# Side chains at a minibinder interface with UbiX

A helix-borne arginine stands out among the serines, threonines and glycines at this site on UbiX, a bacterial flavin prenyltransferase. The binder facing it is a helical miniprotein of 74 residues. Every structure and outcome here is a model's prediction, and none comes from an experiment.

Target sequence: MTRPRRLVLAATGASGAAYAKRALSLLSRALDDPGTRGRLEVDWVVSSTAPQVWQAELDEALPASFPNLRRWDRHDFNAPFASGSNAPDAVVLMPCSMSNLARVAHGGGDDLIARACEVALKERKTLILVVRETPLSLVHLRNMVAATEAGAIILPAVPSFYSGVHTLEQALDTVVARVFDRAGLQDLRELHDGGAFELHRRWGAPA

Starting binder: SIEKLLASFSQSVKDPDIYRAMERAAELYLAGKAGSPEYEEAAQRLRDLGQAAADDGDDDDEERVEFFLSVLNN

At the start, the binder's first helix meets the target's Gln52, while its fourth supplies the other contacts, including salt bridges to the target's Arg103. Each step makes substitutions in the best design so far and is compared with it.

## Step 1: tyrosine 29 to lysine, arginine 64 to lysine

This pair is expected to help, and both substitutions are kept. Arg64, in the fourth helix, only rested against the target's Thr49. Lysine keeps that packing and adds hydrogen bonds to Thr49 and to the side chain and backbone of Ser48, which may explain the gain. Position 29, in the second helix, has no steady target contact either way.

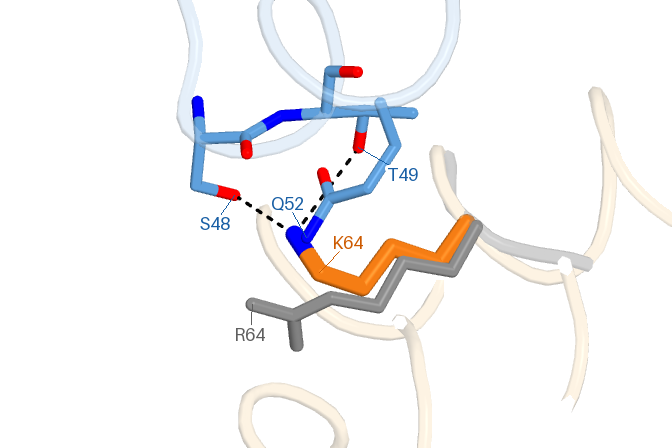
Arginine 64 to lysine near the target's Ser48, Thr49 and Gln52, with the old side chain gray, the new one orange and target residues blue. The close-ups each come from a single predicted structure, whose polar contacts are dashed; only those that persist from model to model count as bonds in the text.

## Step 2: glutamate 63 to aspartate, glutamate 66 to tyrosine

Predicted affinity is much lower, and the pair is dropped. Glu63 had hydrogen-bonded to the target's Ser47, Thr49, Ser97, Asn100 and Gly13 backbone, and Glu66 to the backbone of Met98 and Ser99. The variant cannot be placed reliably. Aspartate may be too short, and tyrosine lacks the carboxylate that suits backbone amides.

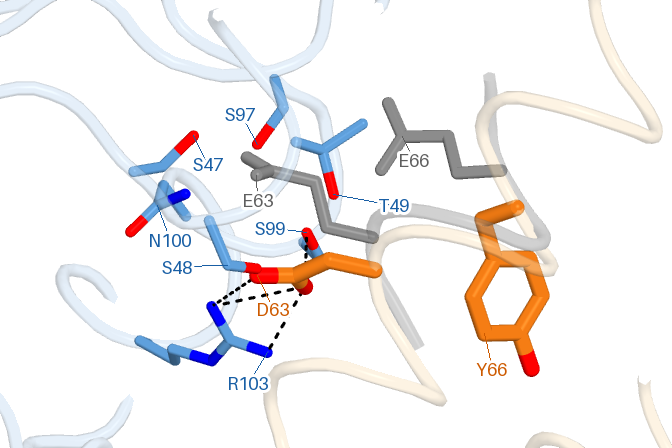
Glutamate 63 to aspartate and glutamate 66 to tyrosine, near the target's Ser47, Thr49, Ser97 and Ser99.

## Step 3: arginine 47 to glutamate, serine 70 to aspartate

These substitutions are predicted to be beneficial and carry forward. Ser70, late in the fourth helix, had no lasting contact. Aspartate forms a salt bridge with the target's Arg132, plausibly outweighing repulsion from nearby Glu133. Binder position 47, in the third helix, stays off the interface, though its charge reversal could contribute.

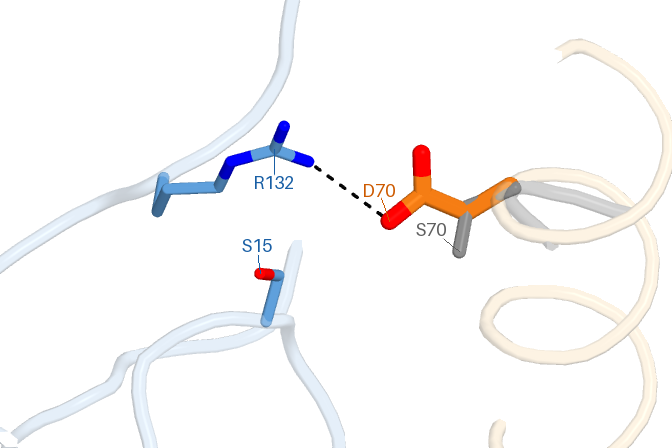
Serine 70 to aspartate beside the target's Ser15 and Arg132.

## Step 4: aspartate 60 to glutamine, glutamate 63 to leucine

The pair is expected to hurt badly and is discarded. No dependable pose emerges. Glutamine removes the charge that paired Asp60 with the target's Arg74, and leucine cannot supply Glu63's hydrogen bonds.

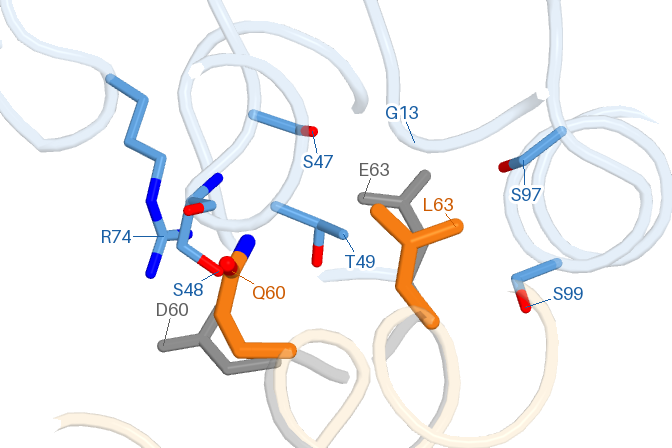
Aspartate 60 to glutamine and glutamate 63 to leucine, laid onto the earlier pose near the target's Ser47, Arg74 and Ser97.

## Step 5: tyrosine 19 to phenylalanine, aspartate 59 to tyrosine

Predicted affinity is higher, making this the best design so far. The binder's Asp59 had a salt bridge with the target's Arg103 but sat near the like-charged Asp110. Tyrosine instead packs against Arg103, Gly108 and Gly109 and hydrogen-bonds to the Gly108 backbone. Glycines leave room for a flat ring, which may explain the gain, along with relief of repulsion. Position 19, in the second helix, has no steady target contact before or after.

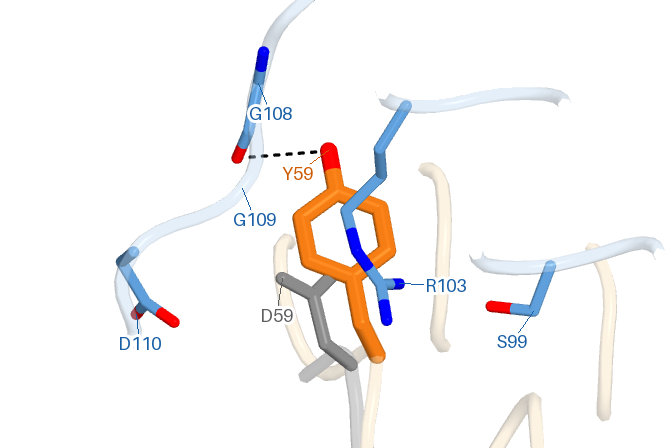
Aspartate 59 to tyrosine beside the target's Arg103, Gly108, Gly109 and Asp110.

## Step 6: tyrosine 59 to asparagine, phenylalanine 67 to leucine

This combination is predicted to be strongly deleterious and is set aside. Asn59 hydrogen-bonds to the target's Asp110 but leaves the glycines. Phe67 covered the target's Ala14, Val53 and Ala56, whereas leucine reaches Thr49 and Val53. The binder's Ser8 and Ser12 also lose their bonds to Gln52, so the cost may be spread across both helices.

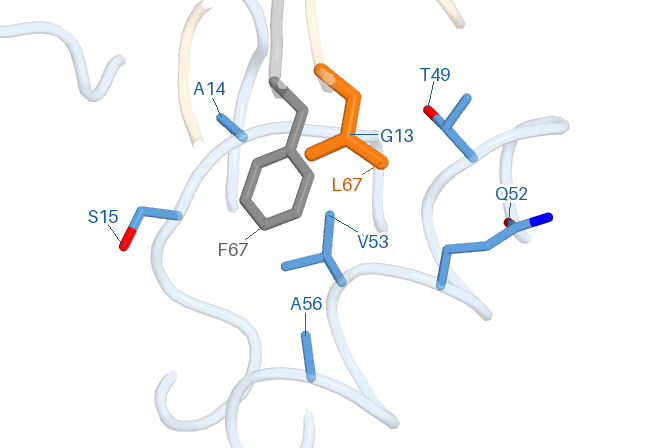
Phenylalanine 67 to leucine near the target's Ala14, Thr49, Val53 and Ala56.

## Step 7: phenylalanine 67 to glycine, aspartate 70 to tyrosine

Predicted affinity is lower, so neither substitution stays. Glycine only grazes the target where Phe67 packed, and it tends to destabilize helices. Tyr70 gives up the Arg132 salt bridge for packing and hydrogen bonds with the target's Ser15 and Glu57. It also reaches Val53, perhaps partly replacing the lost ring.

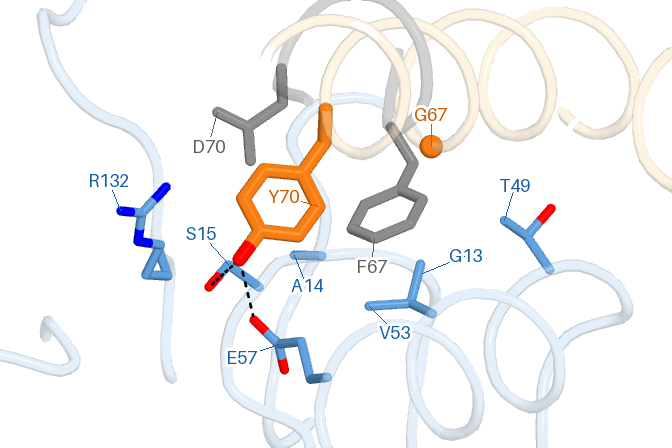
Phenylalanine 67 to glycine and aspartate 70 to tyrosine, near the target's Ser15, Val53, Glu57 and Arg132.

## Step 8: glutamate 63 to serine, phenylalanine 67 to methionine

A large drop in predicted affinity rules out this pair. Its position on the target is uncertain. Serine is probably too short to reach Glu63's partners, and flexible methionine may cover the target's Val53 and Ala56 less well than a ring.

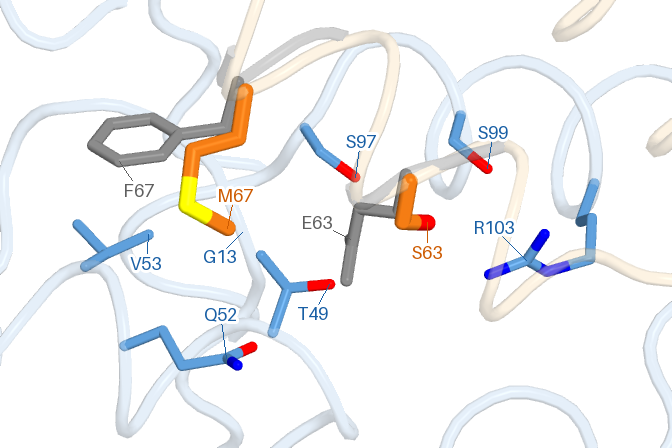
Glutamate 63 to serine and phenylalanine 67 to methionine, laid onto the earlier pose near the target's Thr49, Val53 and Ser97.

## Step 9: leucine 5 to tyrosine, tyrosine 59 to histidine

These changes are expected to hurt considerably and are not kept. In the first helix, Leu5 brushed the target's Gln52. Tyr5 packs against Ala56 instead, while the binder's Ser8 and Ser12 lose their Gln52 bonds. His59 hydrogen-bonds to the target's Arg103 and Gly108 but no longer packs on the glycines. Either change could be responsible.

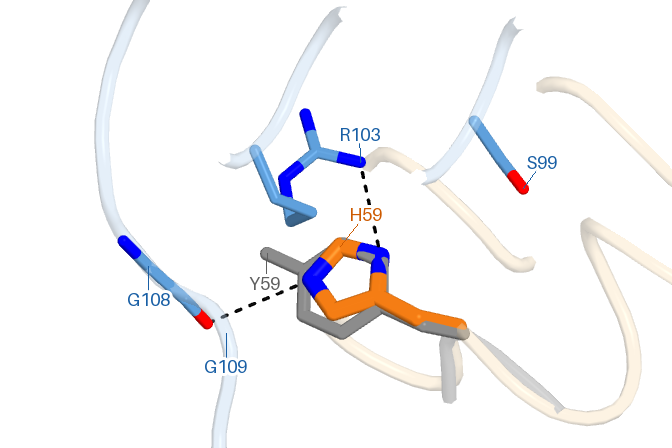
Tyrosine 59 to histidine beside the target's Arg103, Gly108 and Gly109.

## Step 10: glutamate 63 to leucine, lysine 64 to glutamate

Predicted affinity is far lower, and the pair is rejected. The model finds no convincing placement. Leucine again removes the carboxylate at 63, while glutamate cannot donate the hydrogen bonds Lys64 made to the target's Ser48, Thr49 and Gln52.

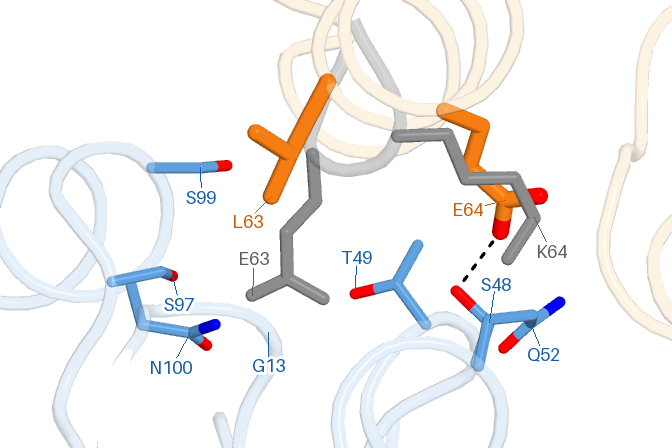
Glutamate 63 to leucine and lysine 64 to glutamate, near the target's Ser48, Thr49, Gln52 and Ser97.

## Step 11: serine 8 to threonine, glutamate 66 to tyrosine

The variant is predicted to be highly deleterious and goes no further. Thr8 packs against the target's Gln52 without serine's hydrogen bond. Tyr66 makes no steady contact, abandoning the backbone of the target's Met98 and Ser99. Lost hydrogen bonding is a likely cause.

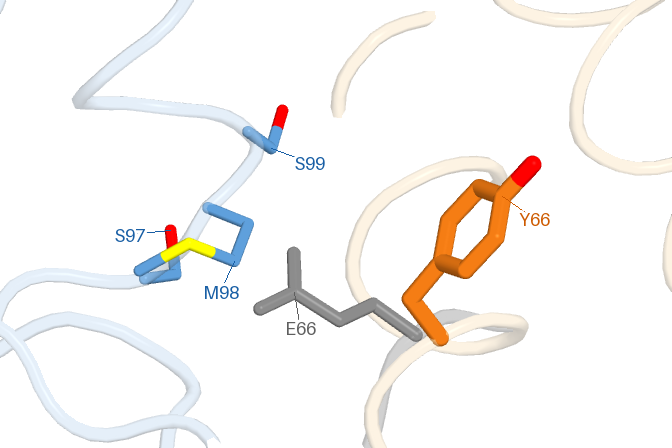
Glutamate 66 to tyrosine near the target's Ser97, Met98 and Ser99.

## Step 12: serine 8 to methionine, phenylalanine 9 to isoleucine

This pair is expected to hurt greatly, so the earlier design stands. Met8 packs against the target's Gln52 and bonds to it only through the backbone, while Ile9 scarcely reaches it, unlike phenylalanine. Salt bridges from the binder's Lys4 and Glu62 also disappear, suggesting a wider shift.

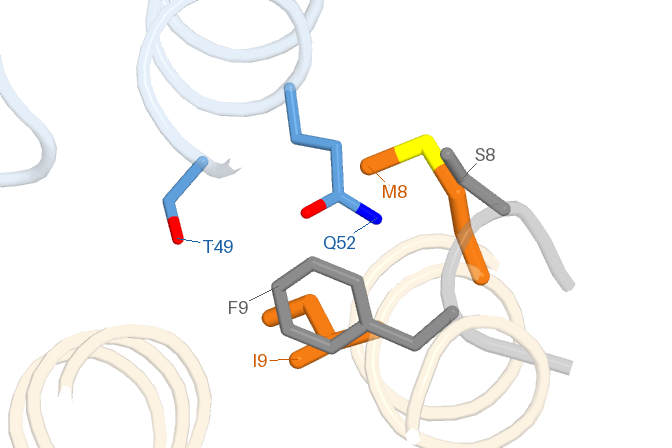
Serine 8 to methionine and phenylalanine 9 to isoleucine, beside the target's Thr49 and Gln52.

## Step 13: serine 8 to arginine, lysine 64 to leucine

Predicted affinity falls sharply, and both substitutions are dropped. Arg8 loses the bond to the target's Gln52 and only skims Gln55. Leu64 still packs against the target's Thr49 but makes none of lysine's hydrogen bonds, hinting that packing alone is insufficient there.

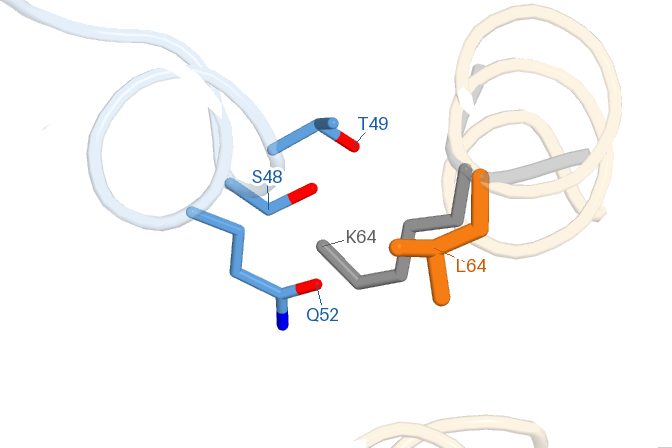
Lysine 64 to leucine near the target's Ser48, Thr49 and Gln52.

## Step 14: aspartate 60 to histidine, lysine 64 to methionine

Together these are predicted to be very deleterious, and neither is retained. His60 trades the salt bridge with the target's Arg74 for packing and a hydrogen bond with Ser48. Met64, like leucine, keeps only the Thr49 packing. Both lost charged groups may matter.

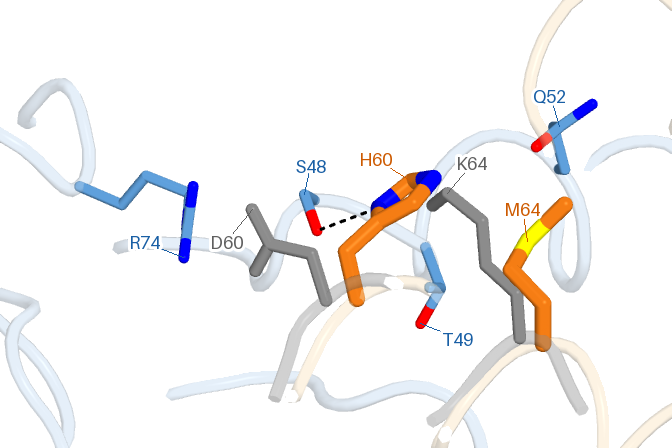
Aspartate 60 to histidine and lysine 64 to methionine, near the target's Ser48, Thr49 and Arg74.

## Step 15: phenylalanine 9 to methionine, serine 12 to glutamate

The pair is expected to hurt and is left out. Met9 preserves packing against the target's Gln52, while Glu12 packs there without serine's hydrogen bond. The binder's Lys4 and Glu62 lose their salt bridges, a more distant effect that these local contacts do not explain.

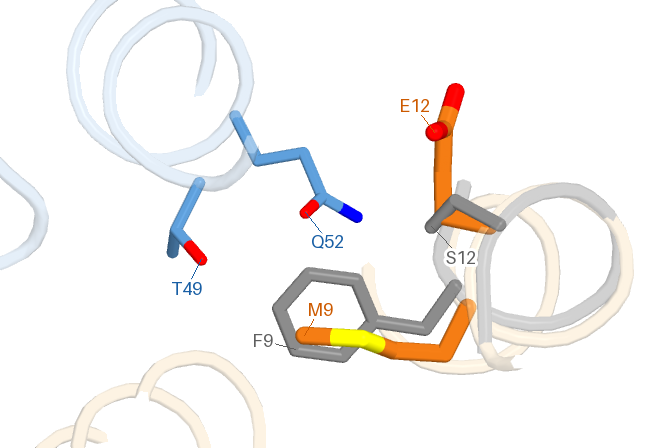
Phenylalanine 9 to methionine and serine 12 to glutamate, beside the target's Thr49 and Gln52.

## The resulting design

The best design overall comes from step 5 and also carries the substitutions of steps 1 and 3. Its interface is modelled confidently, and its predicted affinity is far higher than the starting binder's.

Final binder: SIEKLLASFSQSVKDPDIFRAMERAAELKLAGKAGSPEYEEAAQRLEDLGQAAADDGDYDDEEKVEFFLDVLNN

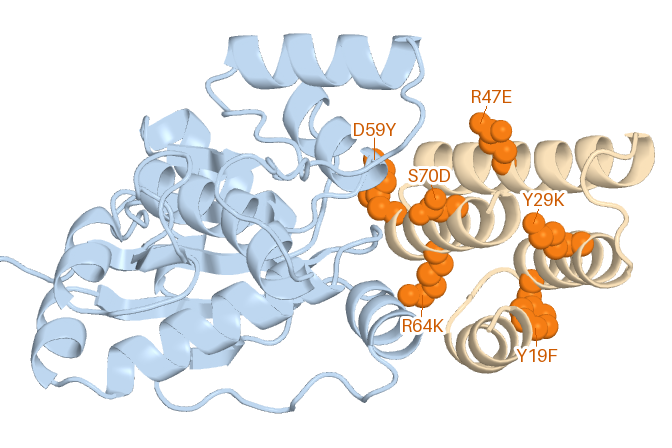
The final complex, with the target pale blue, the binder pale orange and side chains that differ from the start as orange spheres.

## What this target wants

Because substitutions came in pairs, individual preferences are inferences. The predictions favor a fourth helix centered on Glu63, whose long carboxylate side chain reaches a cluster of target hydrogen-bond donors, with Glu66 meeting the backbone of the target's Met98 and Ser99. They favor Lys64 as a donor to the target's Ser48, Thr49 and Gln52, and acids at binder positions 60, 62 and 70 opposite Arg74, Arg103 and Arg132.

Large rings suit two binder positions: Tyr59 over the target's glycine loop and Phe67 over its Ala14, Val53 and Ala56. In the first helix, Ser8, Phe9 and Ser12 hold the target's Gln52, and Lys4 pairs with the target's Asp59.

The predictions argue against shrinking those rings, enlarging the two serines, or putting nonpolar side chains at 63 or 64. Above all, they favor leaving Glu63 alone, since every variant that replaced it lacked a reliable pose.